Mutating a minibinder against a Clostridiaceae eL8/eL30/eS12/Gadd45 domain protein

The target is a ribosomal protein eL8/eL30/eS12/Gadd45 domain-containing protein from a Clostridiaceae bacterium, possibly just one domain of it.

Target sequence: MTRQRQINRKVSSPEKAEPEAVWRMLGLAARAGRVLIGVEGVAKAVRRHKAQLVILAADAAADTAQKAKRLCQQAGVPIRQFGTKNEIGHWTGHTARAIAAVLDDGFGRRLTTLIDQIIEPAGKDRQMNNDVNTTLGG

The starting binder has 79 residues and three helices: DEELEREAEEQARGQPPLTREELEEILEVHAEVLREARRRAEELERRGAPPEEIRRAREKYEDLRRFVRAIVERYRRQQ

In silico complex, binder last:
Amino acid sequence: MTRQRQINRKVSSPEKAEPEAVWRMLGLAARAGRVLIGVEGVAKAVRRHKAQLVILAADAAADTAQKAKRLCQQAGVPIRQFGTKNEIGHWTGHTARAIAAVLDDGFGRRLTTLIDQIIEPAGKDRQMNNDVNTTLGG
Amino acid sequence: DEELEREAEEQARGQPPLTREELEEILEVHAEVLREARRRAEELERRGAPPEEIRRAREKYEDLRRFVRAIVERYRRQQ
């Protein structure tokens, strides 16, 4: 029997989150009363440090998107561009909306994780080795 | 604060009530975050972190607990 390392280089592909999982969770958060939609309410939540995540539609008007990104950056609020205005509206029980704020750390963390697994699933594995907490980046 | 929470609750009005399975998922999502928030507050206390940092960690934990209690009460009222 040849002596070999028992460690296989078998790399299971990380299973990507499905976009529907994001939408189901956003809908759940909205029904729990932890989502604000609309530019005015979201801006207020960000300035008061109540927003734990901002979701920005990929088809938001460029002016709206730039303002939201700037506001979130200045306040240190995570922002993710994901989905369309119609999808955000549909899953929160409203007409099309360019932007939503998640007000709750439980939902905010879960949604950030789900979105990031769709966008960059491999990048999250690198930070797990040394931290017991989520990265502090904005 | 209460204004933003009330506005979010008003925007949820008109949607179907939460199912039992949905409530259980909300509780599961928050169980992990509650455990982590409690552990972080305890760790900061143990290390003698600045009092403001300890206070904010405790507030995060208490805010999550308050939400969980409120959502269970809301579910019961909808039954």
């Amino acid at each position: 029997m040849t002596r070999q390392r028992q460690i296989n280089r078998k790399v299971s592909s990380p299973e990507k989150a499905e976009p529907e999982a994001v939408w189901r969770m956003l809908g759940l958060a909205a029904r729990a009363g932890r989502v604000l939609i609309g530019v005015e309410g979201v801006a207020k939540a960000v300035r008061r440090h109540k927003a734990q995540l901002v979701i920005l539609a990929a088809d938001a008007a460029a002016d709206t998107a730039q303002k939201a990104k700037r506001l979130c950056q200045q306040a240190g609020v995570p922002i993710r561009q994901f989905g369309t205005k119609n999808e955000i509206g549909h899953w929160t029980g409203h007409t099309a909306r360019a932007i939503a704020a998640v007000l709750d750390d439980g939902f905010g963390r879960r949604l950030t994780t789900l979105i990031d697994q769709i966008i960059e699933p491999a990048g999250k594995d690198r930070q797990m080795n040394n931290d017991v907490n989520t990265t502090l980046g904005g | 604060d209460e204004e933003l929470e009330r506005e979010a609750e008003e925007q949820a009005r008109g949607q179907p009530p939460l199912t039992r399975e949905e409530l259980e998922e909300i509780l599961e999502v928050h169980a992990e975050v509650l455990r982590e928030a409690r552990r972080r507050a305890e760790e900061l206390e143990r290390r003698g972190a600045p009092p403001e940092e300890i206070r904010r960690a405790r507030e995060k934990y208490e805010d999550l607990r308050r939400f969980v209690r409120a959502i269970v009460e809301r579910y019961r009222r909808q039954q």

The site runs from a basic patch at target Lys44, Arg48 and Lys50, past the Leu36 strand and the helix bearing Leu28 and Arg31, to Asp104 through Arg110. All structures and outcomes here are computed, and real binding may differ. Each candidate adds mutations to the incumbent, the best design so far.

The first candidate, Leu4 to Trp, Ile26 to Tyr and Val33 to Leu, is predicted to bind far more weakly than the incumbent. Trp4 loses target Leu36, Tyr26 trades target Leu28 for Ala32, and Leu33 shifts from target Gly106 to Asp105 and Arg109. Binder Phe67 also leaves target Ala32 and Phe107. The larger side chains may together spoil the fit.

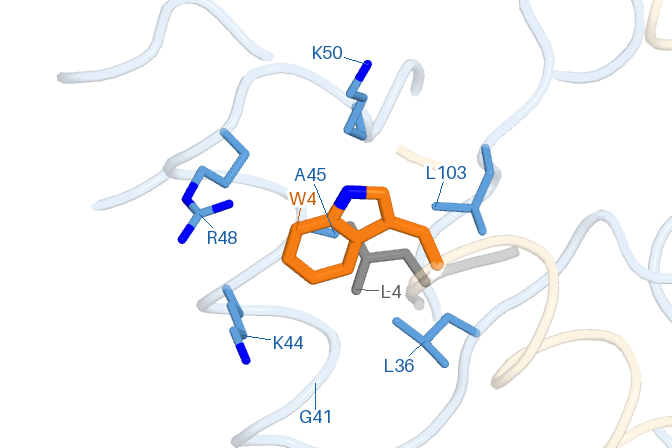
Leu4 to Trp near target Leu36, Lys44 and Arg48, with the old side chain gray, the new one orange and target residues blue. The close-ups each come from a single predicted structure, whose polar contacts are dashed; only those that persist from model to model count as bonds in the text.

Next come Leu4 to Met, Glu22 to Arg and Leu64 to Met, with binding expected to be far looser. The binder cannot be placed reliably, so its new contacts are unknown. Glu22 had formed a salt bridge with target Arg31, making charge repulsion a plausible cause, though the methionines cannot be cleared.

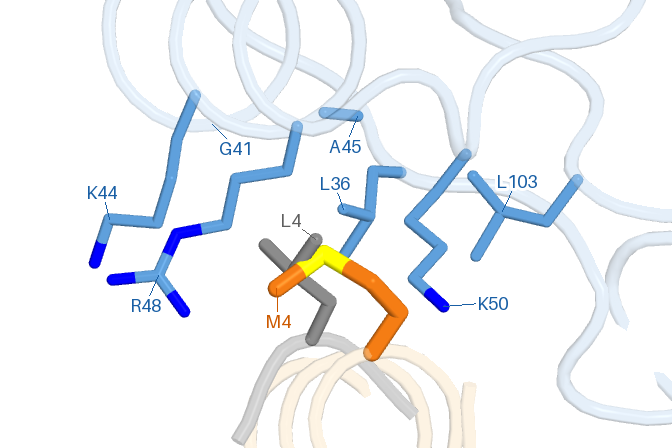
Leu4 to Met near target Leu36, Ala45 and Lys50.

With His30 to Arg and Val33 to Ala, predicted binding deteriorates sharply. His30 had hydrogen-bonded to target Asp104 while resting against Gly106 and Phe107. Arg30 forms a salt bridge with Asp104 but gives up that packing and brings positive charge near target Arg34. The smaller Ala33 only grazes target Gly106.

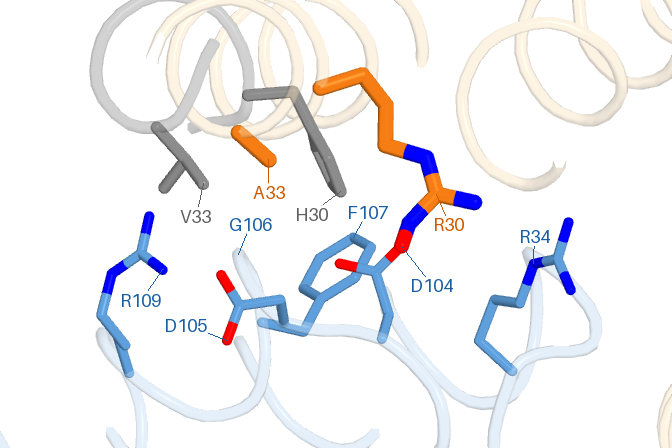
His30 to Arg and Val33 to Ala, with target Arg34, Asp104, Gly106 and Phe107.

The Val33 to Ser and Phe67 to Tyr variant is expected to be a weaker binder. Ser33 hardly reaches the target, and binder His30 slips off target Gly106. Tyr67 hydrogen-bonds to the backbone of target Ala32 but loses packing against Ala32 and Phe107. The polar gain apparently does not repay the lost nonpolar contact.

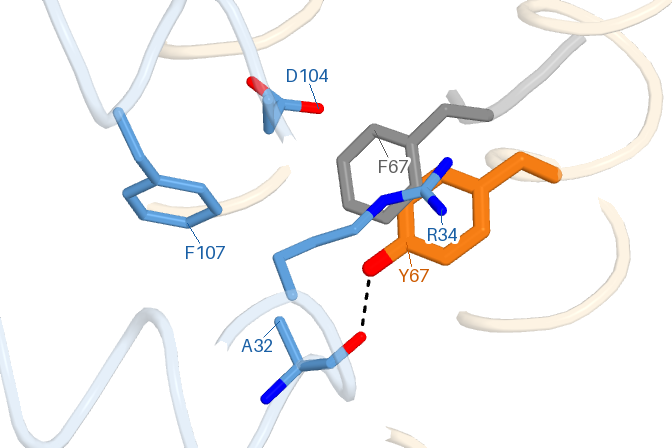
Phe67 to Tyr beside target Ala32, Arg34 and Phe107.

For Glu25 to Asp and Ile26 to Met, modelled affinity declines. Met26 keeps the isoleucine's partners, target Leu28 and Phe107. Asp25, one carbon shorter, loses the salt bridge to target Arg24 and the packing against Met25 and Leu28. Lost reach is the visible change, although methionine's flexibility could also cost something.

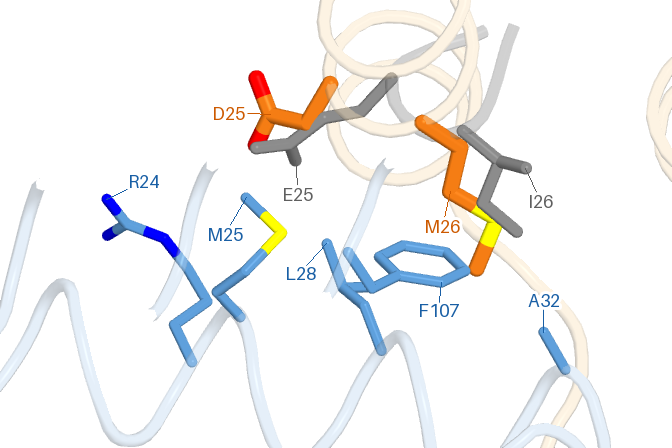
Ile26 to Met and Glu25 to Asp, with target Arg24, Met25, Leu28 and Phe107.

The variant with Glu5 to Asp, Glu22 to Asp and Glu28 to Ala is predicted to bind better. On the first helix, Asp5 forms salt bridges with target Arg34 and Lys50, where Glu5 made only glancing contact. Asp22 retains target Leu28 and Arg31, and binder position 28 makes no lasting contact either way. The new charge pairs may explain the gain, and all three mutations enter the incumbent.

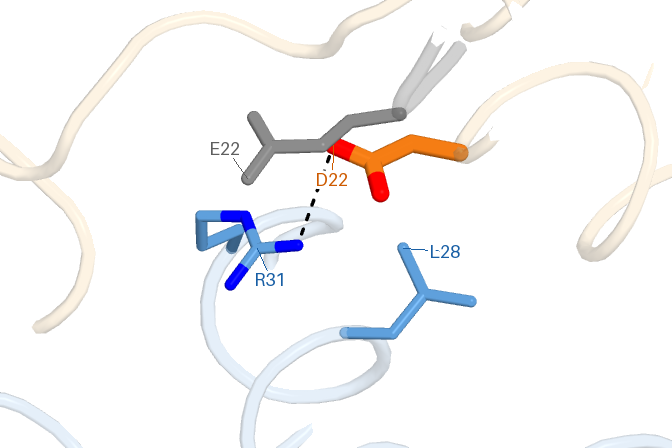
Glu22 to Asp beside target Leu28 and Arg31.

Glu25 to Leu, Val33 to Arg and Lys60 to Tyr are expected to weaken binding. Leu25 still lies against target Met25 and Leu28. Arg33, however, crowds the like-charged target Arg109, which loses its salt bridge to binder Glu36. Tyr60 replaces a salt bridge to target Asp105 with a hydrogen bond. Poorer charge pairing seems the likeliest cause.

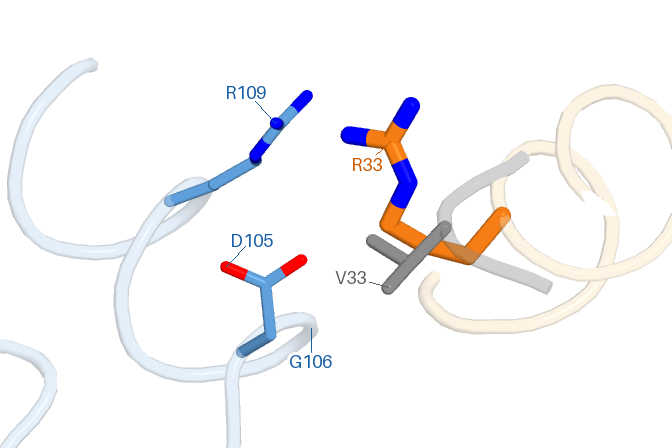
Val33 to Arg near target Asp105, Gly106 and Arg109.

The next pair is His30 to Val and Ile71 to Leu, and modelled binding is looser. Val30 cannot hydrogen-bond to target Asp104 and only brushes Phe107, while Leu71 draws back from target Ala32. A new salt bridge between binder Glu32 and target Arg110 does not appear to compensate.

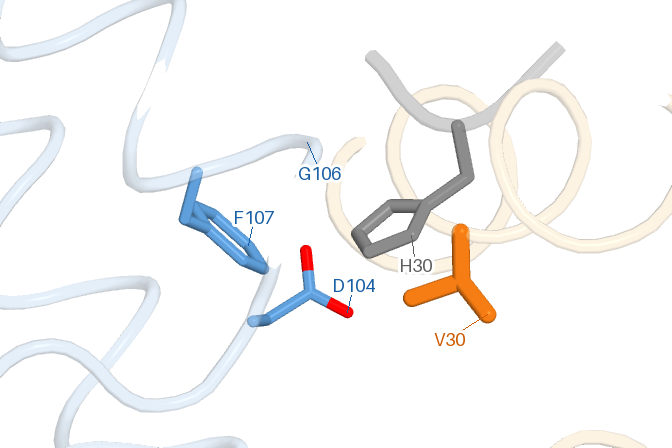
His30 to Val beside target Asp104, Gly106 and Phe107.

With Ala12 to Asp and His30 to Thr, computed binding falls steeply. Asp12 touches target Arg31 as alanine did, without forming a salt bridge. Thr30 makes no consistent target contact, so the histidine's hydrogen bond and packing both disappear. Polarity alone seems insufficient without the ring's reach, though Asp12 may share the blame.

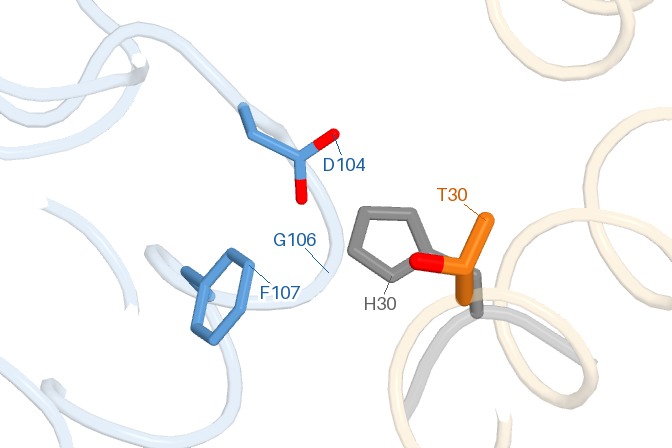
His30 to Thr with target Asp104, Gly106 and Phe107.

The Glu3 to Gln and Asp22 to Phe variant is predicted to be a much weaker binder. Gln3 loses the salt bridges to target Lys44 and Arg48. Phe22 rests against target Lys10, Leu28 and Arg31 but cannot pair with the arginine's charge. Removing both acids from this basic surface apparently costs more than the ring returns.

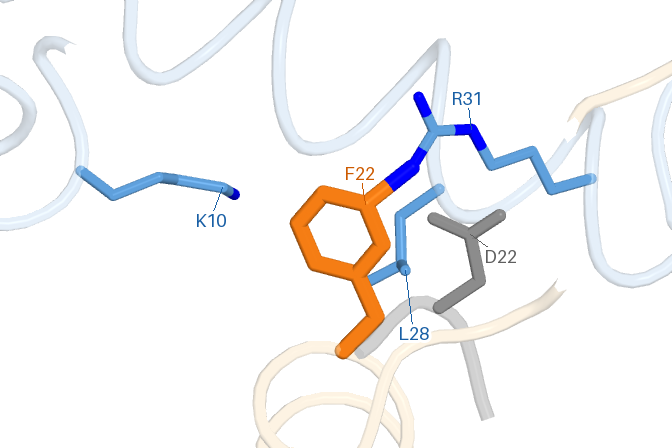
Asp22 to Phe near target Lys10, Leu28 and Arg31.

For Gln11 to Met and Glu25 to Leu, predicted affinity shows no real departure from the incumbent, which stays. Met11 exchanges a hydrogen bond to the backbone of target Ile37 for packing against Ile37 and His94, and Leu25 keeps the glutamate's nonpolar contacts. This suggests that Leu25 was not the main problem alongside Arg33 and Tyr60.

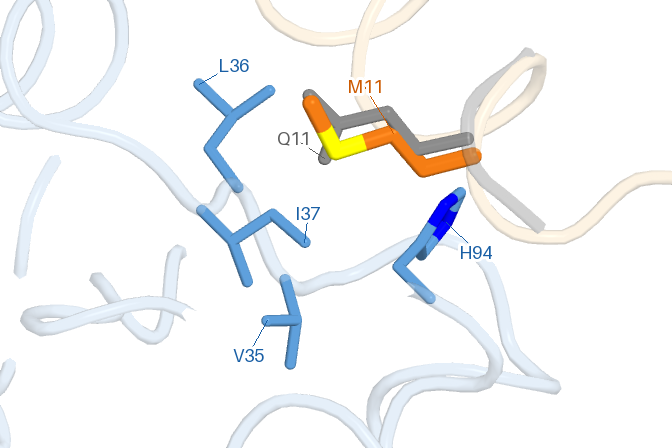
Gln11 to Met beside target Leu36, Ile37 and His94.

The Asp1 to His and Glu36 to Gln variant is expected to bind about equally and is not kept. His1 lies against target Arg48 and Lys50 without the old salt bridge to Arg48. Gln36 holds target Arg109 through a hydrogen bond instead of a charge pair. These acids, at opposite ends of the interface, seem replaceable when some contact survives.

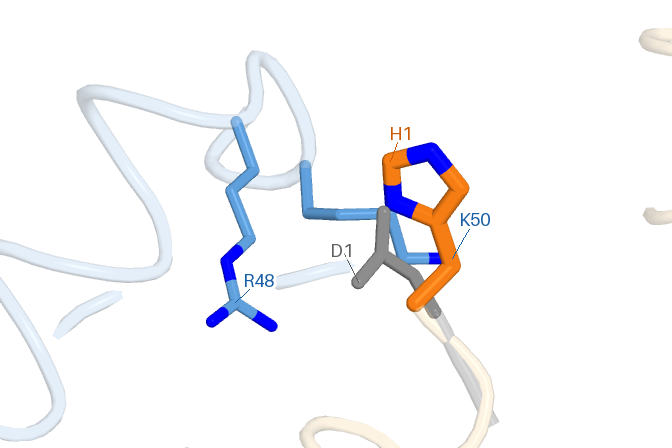
Asp1 to His near target Arg48 and Lys50.

Asp22 to Glu with Leu64 to Gln is predicted to show weaker binding. Glu22 has the same partners as aspartate, target Leu28 and Arg31. Gln64 adds a hydrogen bond to target Asp104, while binder Val29 loses target Phe107. These contacts do not clearly explain the decline.

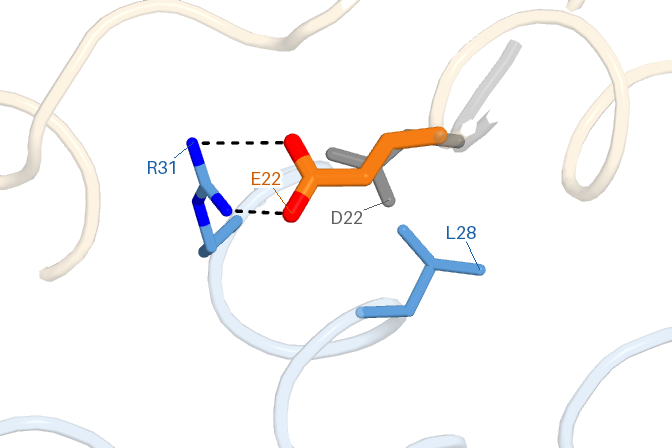
Asp22 to Glu beside target Leu28 and Arg31.

Ala28 to Glu and Val29 to Ile give computed binding on par with the incumbent, which is retained. Binder position 28 still has no persistent partner, and Ile29 meets target Met25, Gly106, Phe107 and Arg110 just as valine did. There seems to be room for an extra carbon, but no reward. Ala28 probably contributed little to the earlier gain.

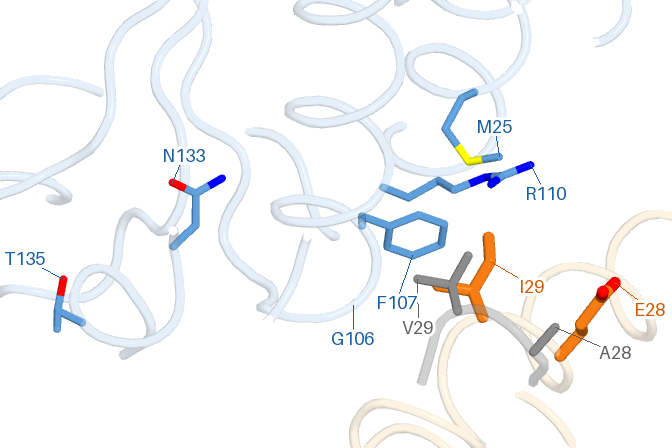
Val29 to Ile and Ala28 to Glu, with target Met25, Gly106, Phe107 and Arg110.

With Gln15 to Leu and Phe67 to His, predicted binding improves. Leu15, in the loop after the first helix, gives up a hydrogen bond to the backbone of target Thr92 and nestles against Ala30, Arg31, Thr92 and Gly93. Binder Pro16 and Pro17 gain backbone hydrogen bonds to target Arg31. His67 moves from target Ala32, Arg34 and Phe107 to Asp104. A better-seated loop is a plausible explanation, and both mutations are carried forward.

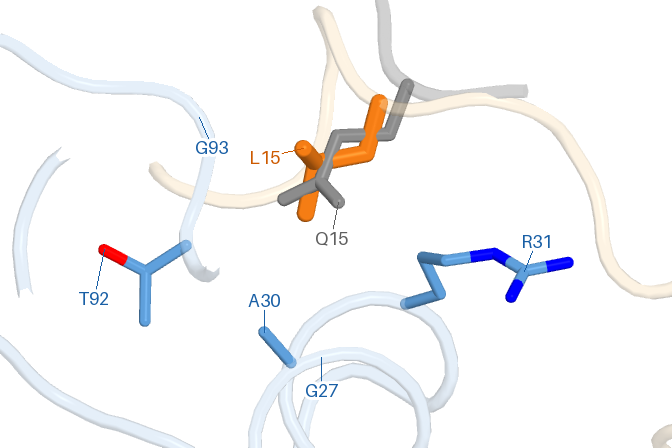
Gln15 to Leu among target Ala30, Arg31, Thr92 and Gly93.

The Leu15 to Ser and Leu64 to His variant is expected to be a weaker binder than this incumbent. Ser15 only skims target Arg31 and Thr92, abandoning the leucine's packing. His64 reaches target Asp105, but binder Val33 loses target Gly106. The result fits a need for nonpolar bulk in the loop, although His64 may also be unwelcome.

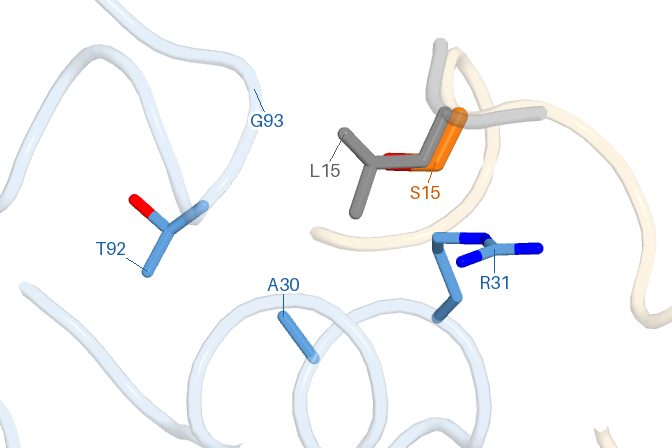
Leu15 to Ser with target Ala30, Arg31, Thr92 and Gly93.

For Leu4 to Asp and Ala12 to Asn, modelled affinity drops. Asp4 loses packing against target Lys44 and Ala45 and forms a salt bridge with Arg48, while binder Asp1 loses its own. Asn12 gains contact with target Ala30 and a hydrogen bond to the backbone of Val35. With gains and losses mixed, the contacts leave the cause open.

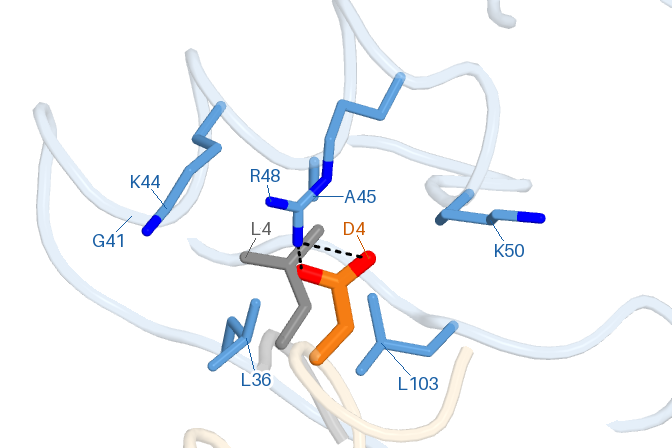
Leu4 to Asp near target Lys44, Ala45, Arg48 and Lys50.

The variant with Asp5 to Glu, Gln11 to Arg and His67 to Phe is predicted to bind about equally, and the incumbent stands. Glu5 loses the salt bridge to target Arg34, but binder Glu9 forms one. Arg11 leans on target Ile37 without the old hydrogen bonds, and Phe67 recovers target Ala32, Arg34 and Phe107. That hints that Leu15 mattered more than His67 earlier, though neither is isolated.

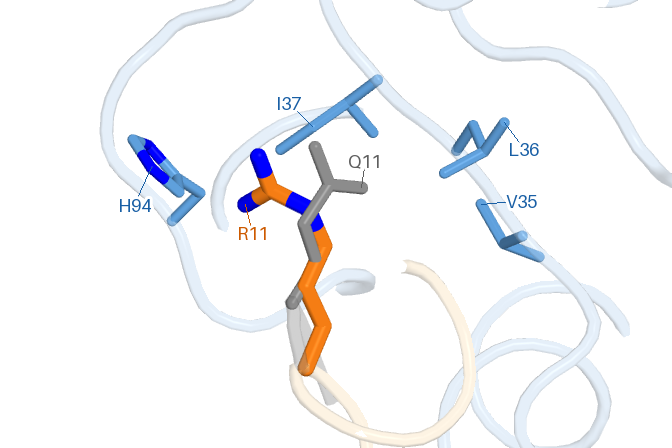
Gln11 to Arg beside target Leu36, Ile37 and His94.

Asp1 to Trp with Leu4 to Asp is expected to bind on par with the incumbent and is not adopted. Trp1 finds no stable partner, while Asp4 touches target Ala45 and takes over the salt bridge to Arg48. Aspartate thus seems tolerable at position 4, so the earlier decline may reflect Asn12 or the neighboring acid at position 1.

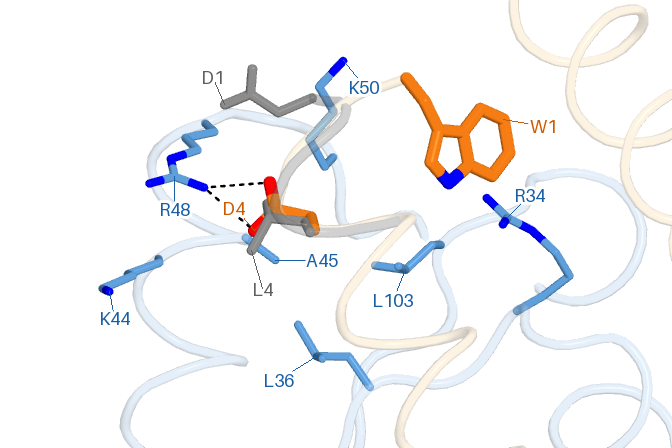
Leu4 to Asp and Asp1 to Trp, with target Lys44, Ala45, Arg48 and Lys50.

The best design carries Glu5 to Asp, Gln15 to Leu, Glu22 to Asp, Glu28 to Ala and Phe67 to His. It is predicted to bind better than the starting design, with a confidently modelled interface.

Final sequence: DEELDREAEEQARGLPPLTREDLEEILAVHAEVLREARRRAEELERRGAPPEEIRRAREKYEDLRRHVRAIVERYRRQQ

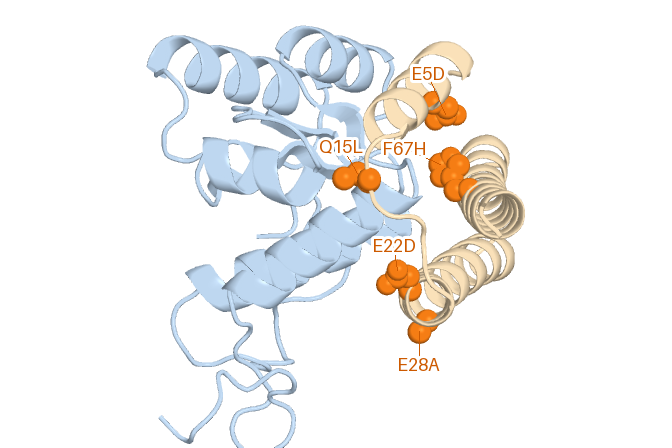
The final complex, with the target pale blue, the binder pale orange and side chains that differ from the start as orange spheres.

The predictions favor a binder that meets this target's basic residues with acids: Glu3 for target Lys44 and Arg48, Asp22 for target Arg31, and an acid such as Asp5 for target Arg34. Between these, they favor nonpolar packing from binder Leu15 against target Ala30, Arg31, Thr92 and Gly93, and from binder Ile26 against target Leu28 and Phe107. On the second helix, His30 supplies both a hydrogen bond to target Asp104 and a ring against Gly106 and Phe107, with the compact Val33 alongside. Every candidate replacing either fared worse, though always with other mutations present.

Binder positions 1, 11, 28, 36 and 67 appear more forgiving. Position 4 accepts leucine or, in one setting, aspartate, position 25 glutamate or leucine, and position 29 valine or isoleucine. The predictions argue against placing arginine near the target's arginines, removing the acids at 3 and 22 together, enlarging several interface residues at once, or shrinking side chains until they no longer reach. A new hydrogen bond is not by itself a sign of tighter predicted binding.